Interviewer: The target is the THUMP domain of the probable tRNA sulfurtransferase from Halobacterium salinarum.

Target sequence: GRAADAAADTFGVVSASPAVSVAPDLDAISDALAAAARAHYDGGAFAVDARRAGTHDFDSHDVNRVGGDAVWAAVEDDFQPVVDLDDPDITFFVEVRDAEAFVFLTH

Starting nanobody, numbered sequentially: EVQLVESGGGLVQPGRSLTLSCAASGFTFGNPQMGWYRQAPGKQRELVAAIYRGSTYYADSVKGRFTISRDNAKNSIYLQMNSLRPEDTALYYCAALDPGFNSFFYWGQGTQVTVSS

Predicted complex (target, then binder):
Amino acid sequence: GRAADAAADTFGVVSASPAVSVAPDLDAISDALAAAARAHYDGGAFAVDARRAGTHDFDSHDVNRVGGDAVWAAVEDDFQPVVDLDDPDITFFVEVRDAEAFVFLTH
Amino acid sequence: EVQLVESGGGLVQPGRSLTLSCAASGFTFGNPQMGWYRQAPGKQRELVAAIYRGSTYYADSVKGRFTISRDNAKNSIYLQMNSLRPEDTALYYCAALDPGFNSFFYWGQGTQVTVSS
Repeated sequence: GRAADAAADTFGVVSASPAVSVAPDLDAISDALAAAARAHYDGGAFAVDARRAGTHDFDSHDVNRVGGDAVWAAVEDDFQPVVDLDDPDITFFVEVRDAEAFVFLTH
Repeated sequence: EVQLVESGGGLVQPGRSLTLSCAASGFTFGNPQMGWYRQAPGKQRELVAAIYRGSTYYADSVKGRFTISRDNAKNSIYLQMNSLRPEDTALYYCAALDPGFNSFFYWGQGTQVTVSS
């Protein structure tokens, strides 16, 4: 679908999970990342890797920071999470476009 | 602005212990995730241990032998390395995550740990 196509276009990888489409704002992206973490994170190191195209009042670093906090908060009660930008066990990808954002992950 | 200074490396025999220290300065954002990476010659750098608030992480290869700790009053982290093995020989780097600016860790210069008879 459109979400899977966007993921392949952005990162050049047909990934391990279907993508989810949400509104292109930090709150919607954070909620989607938290939901993805609750569903798919099973311990270990994670990273959030955002790409942004279009015009927004935030940049990809804002997404990485806010997204990392959202993933952490979603799983800290059940796990001891850690961020590793070099070699994470799981990466949460975000592609932010003008009309929508896509959230997906790979192991 | 952010500076990380490692110390405590050296040459030790297998089975012995070392404590690494990393003093941090220049933080304006509270207490970021901090940790230890290591790089042996010809190998990629690997995360060894990390701490954020009260949560800790350890690579499988060091679990049960290494302990990370943090002293917020001194802005320092420590790595207690017990039961050292030749495979632990590496340059050990202190790292701090900077979520506010760029998606990268700040890095110290490293301290060498050599485990050899």

Designer: The structures and binding effects are all model predictions, so experiments might show something different.

Interviewer: What do the binder mutations A50L in CDR2 and F105V in CDR3 do?

Designer: Together they are predicted to weaken binding greatly. Beforehand, A50 grazes target V82 and F105 rests against target L85; afterward, there is no reliable pose. Leucine may crowd its site, or valine may fall short of L85. The starting design remains the baseline.

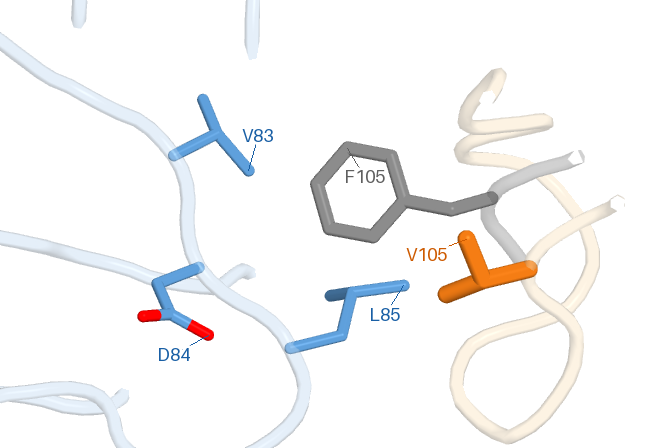
F105V near target V83, D84 and L85, with the old side chain gray, the new one orange and target residues blue. Here and below, any dashes link polar atoms that lie close in one sampled model; only those that persist from model to model count as bonds in the text.

Interviewer: How about Y52R in CDR2?

Designer: It is predicted to weaken binding sharply, so it is dropped. The tyrosine lies against target W72, on a helix. Losing that aromatic pairing may hurt, but the new pose is too uncertain to show what arginine does.

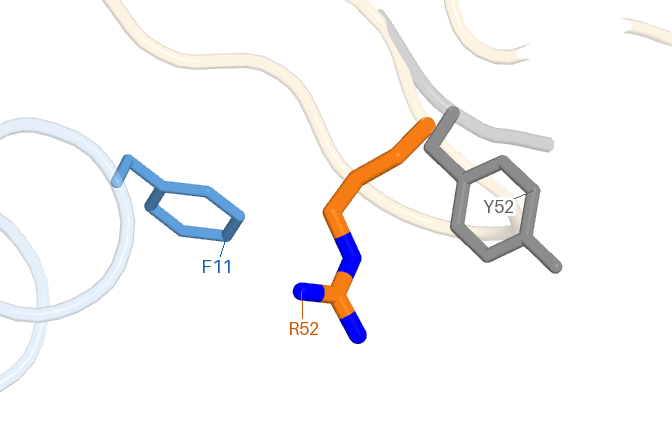
Y52R with target F11, the old binder overlaid on the new pose.

Interviewer: And Q33L in CDR1 with G100Y in CDR3?

Designer: This candidate is also predicted to weaken binding greatly and is discarded. Q33 hydrogen-bonds to the backbone of target V83, which a leucine side chain cannot do. G100 only brushes target R65, and tyrosine might not fit there. Without a dependable pose, either explanation is possible.

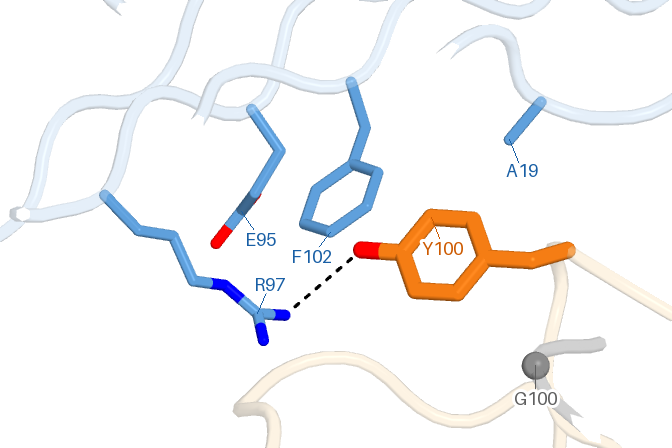
G100Y with target A19, E95, R97 and F102, the old binder overlaid on the new pose.

Interviewer: What happens with Y57V in CDR2 and S103T in CDR3?

Designer: Binding is predicted to weaken severely, so the baseline stands. Y57 sits against target V82, and S103 hydrogen-bonds to target H61. Valine offers less surface, while threonine adds a methyl beside the hydroxyl. Either could matter, but the candidate cannot be placed reliably.

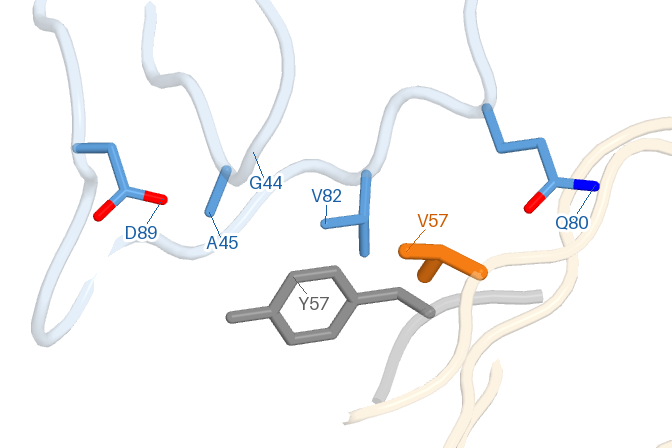
Y57V with target residues including Q80 and V82.

Interviewer: What about S55L in CDR2 with P99Y in CDR3?

Designer: The pair is predicted to weaken binding greatly, and neither is kept. S55 just skims target W72, as P99 does target R65. Larger side chains might disturb the loops, though no trustworthy pose emerges to explain the loss.

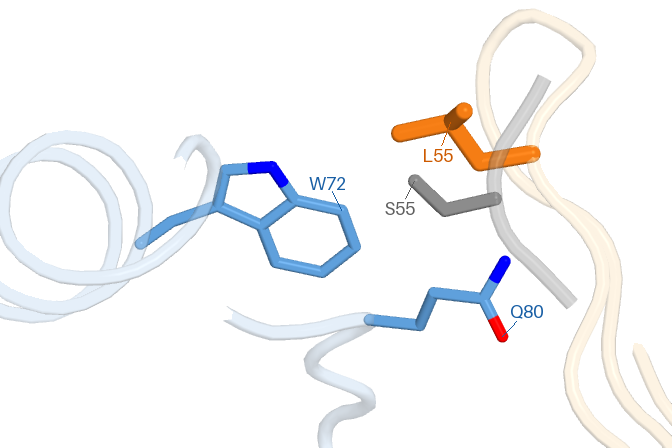
S55L with target W72 and Q80.

Interviewer: Suppose Y52R comes with P99G?

Designer: That is predicted to strengthen binding, and both mutations enter the baseline. R52 keeps the contact with target W72 and adds a salt bridge to target D69. G99 still only skims target R65, while binder F29 now settles against it. Since Y52R alone fares badly, glycine's flexibility may help the loops accommodate the new charge pair.

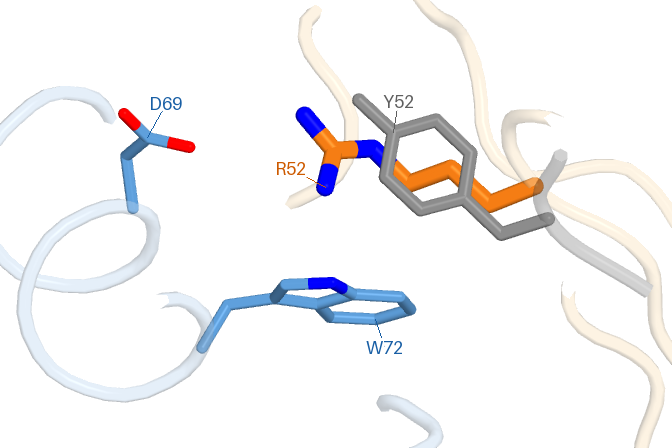
Y52R with target D69 and W72.

Interviewer: From there, what do G99P and F105Y do in CDR3?

Designer: They are predicted to weaken binding and are set aside. Y105 retains the packing against target L85 and hydrogen-bonds to its backbone, and other hydrogen bonds appear. However, binder F29, Y37 and F104 lose their packing against target R65, D84 and H61, respectively. Proline may restrict the loop, but its effect cannot be separated from tyrosine's.

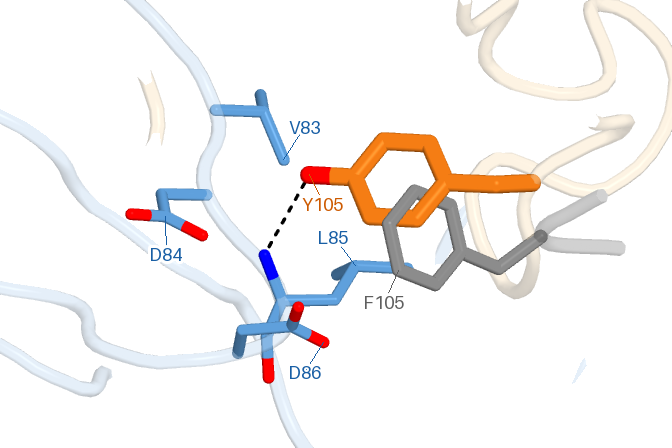
F105Y with target V83, D84, L85 and D86.

Interviewer: And N102G alone, in CDR3?

Designer: It is predicted to strengthen binding slightly and is carried forward. N102 packs against target V48 and L85 and hydrogen-bonds to the V48 backbone, whereas glycine hardly reaches them. Neighboring binder F101 now engages V48, through packing and a hydrogen bond between backbones, which may just outweigh the loss.

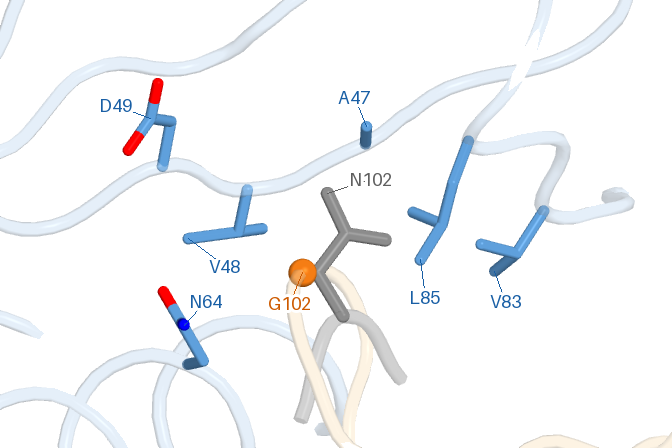
N102G with target residues including V48, N64 and L85.

Interviewer: What if F29D in CDR1 accompanies the reversal G102N?

Designer: Binding is predicted to weaken, so the baseline is unchanged. N102 recovers its bond to target V48, but binder F101 loses its hold on target F46 and V48. Aspartate might seem a natural partner for target R65, yet D29 makes no lasting contact where F29 packs. These losses seem to outweigh new hydrogen bonds elsewhere.

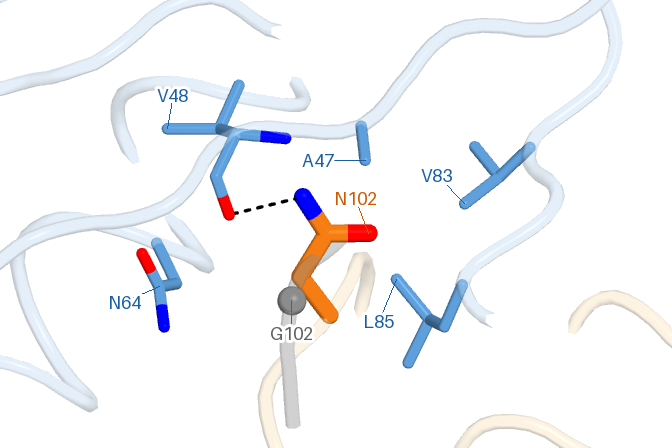
G102N with target A47, V48, N64, V83 and L85.

Interviewer: How does F29I fare?

Designer: It is predicted to leave binding about the same, and the baseline keeps phenylalanine. Isoleucine gives up the packing against target R65 and finds no steady partner, while a few contacts change elsewhere. That suggests the F29 contact is dispensable.

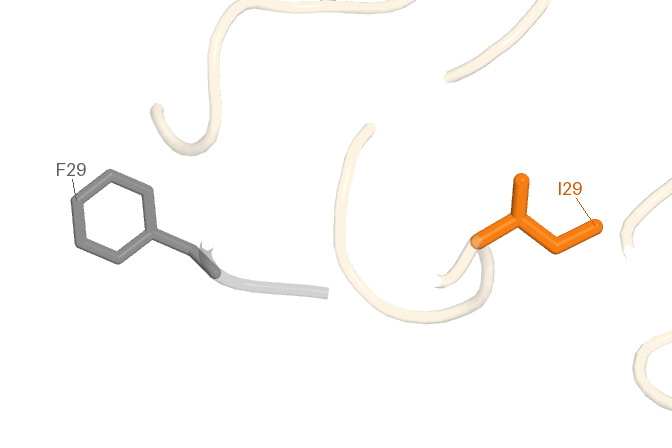
F29I, the old binder overlaid on the new pose, with no target residue close enough to draw.

Interviewer: What about Q33Y in CDR1 with R52Y in CDR2?

Designer: This combination is predicted to weaken binding and is not adopted. Y33 preserves glutamine's contacts with target V83 and adds packing against target W72 and V82. Y52 still meets W72, but a hydrogen bond replaces the salt bridge to target D69. In the binder's framework, Y37 loses target D84, and R45 loses its salt bridge to target D86. The missing charge pairs may be the cost.

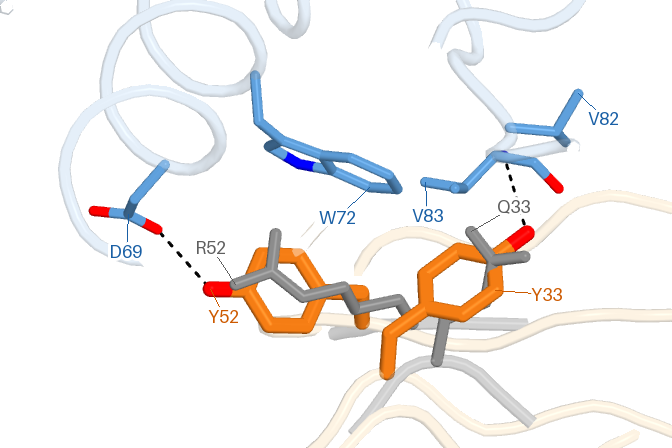
Q33Y and R52Y with target D69, W72, V82 and V83.

Interviewer: And Q33Y with G102W in CDR3?

Designer: These are predicted to strengthen binding, and both join the baseline. Y33 again packs against target W72, V82 and V83 and keeps the bond to V83's backbone. Where glycine makes only glancing contact, W102 lies against target V83 and helix residues N64, R65, G68, D69 and W72. It hydrogen-bonds to D69 and the R65 backbone, and through its own backbone to N64.

The pose shifts: binder R53 forms a salt bridge with target E76, and binder L47 and F105 reach target V82 and V83, respectively. The framework links to target D84 and D86 disappear again, so they seem expendable. Tryptophan's broad ring plausibly suits the space left by the tiny G68, though this candidate doesn't isolate its contribution.

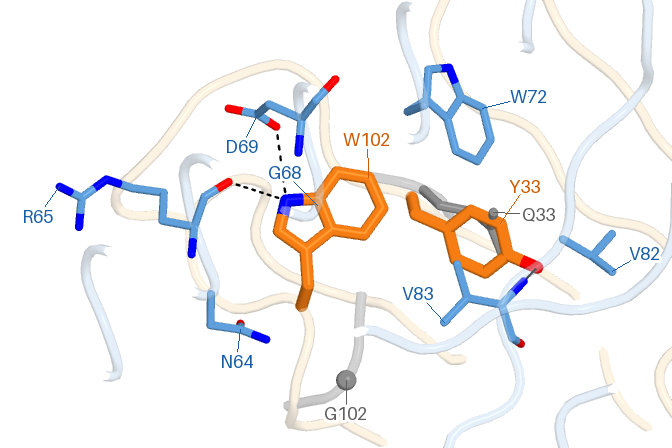
G102W and Q33Y with target N64, R65, G68, D69, W72, V82 and V83, the old binder overlaid on the new pose.

Interviewer: What do Y33M in CDR1 and F105E in CDR3 do?

Designer: They are predicted to weaken binding greatly, so both aromatics stay. Methionine lacks the ring and hydroxyl that Y33 presents to target W72, V82 and V83. Glutamate puts a charge where F105 meets the hydrophobic target residues V83 and L85. Both are plausible penalties, but there is no credible pose to check.

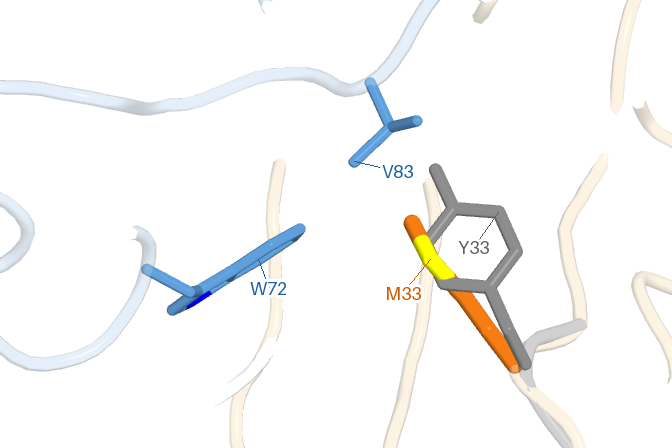
Y33M with target W72 and V83, the old binder overlaid on the new pose.

Interviewer: And W102M with S103L, both in CDR3?

Designer: Binding is predicted to weaken sharply, and the baseline holds. Methionine probably cannot cover the target helix as tryptophan does. S103 bonds to target N64 through its backbone, which leucine could also do unless its bulk reshapes the loop. The uncertain pose leaves the cause unresolved.

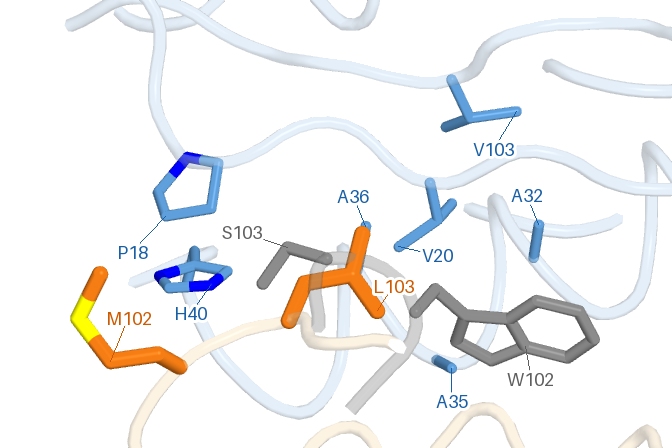
W102M and S103L with target residues including P18, V20, A35 and H40, the old binder overlaid on the new pose.

Interviewer: Which design comes out best overall?

Designer: The one carrying Q33Y, Y52R, P99G and N102W relative to the start. Together these are predicted to strengthen binding greatly, with a confidently modelled interface.

Its sequence: EVQLVESGGGLVQPGRSLTLSCAASGFTFGNPYMGWYRQAPGKQRELVAAIRRGSTYYADSVKGRFTISRDNAKNSIYLQMNSLRPEDTALYYCAALDGGFWSFFYWGQGTQVTVSS

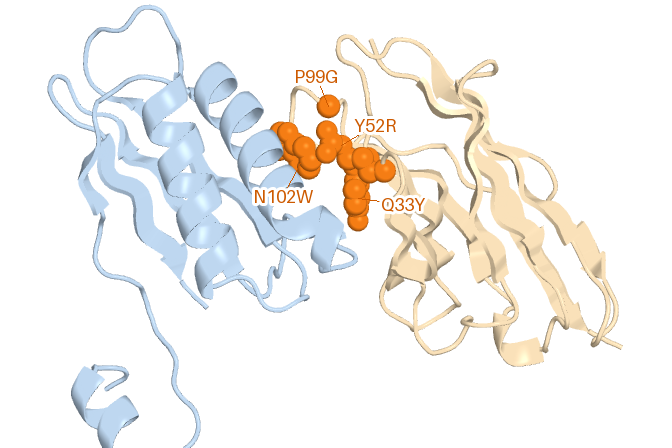
The whole final complex, with the target pale blue, the binder pale orange and side chains that differ from the start as orange spheres.

Interviewer: So what does this target want from a binder?

Designer: The predictions favor covering the target's helix face from N64 to W72 and its hydrophobic stretch of V82, V83 and L85. On the binder, that means tryptophan at 102 against the helix, tyrosine at 33 for packing and a hydrogen bond to the target backbone, and aromatics at 57 and 105, supported by L47 and L97. Positive side chains at 52 and 53 pair with target D69 and E76, with R52 favored alongside a flexible glycine at 99.

The predictions disfavor candidates that replace the aromatics at 33, 57, 102 or 105 with smaller or charged residues, or add bulk at 50, 55, 99 or 100, although that evidence comes from paired mutations. They also caution against choosing by extra hydrogen bonds or a nearby opposite charge alone, since a side chain's value appears to depend on how the surrounding loops position it.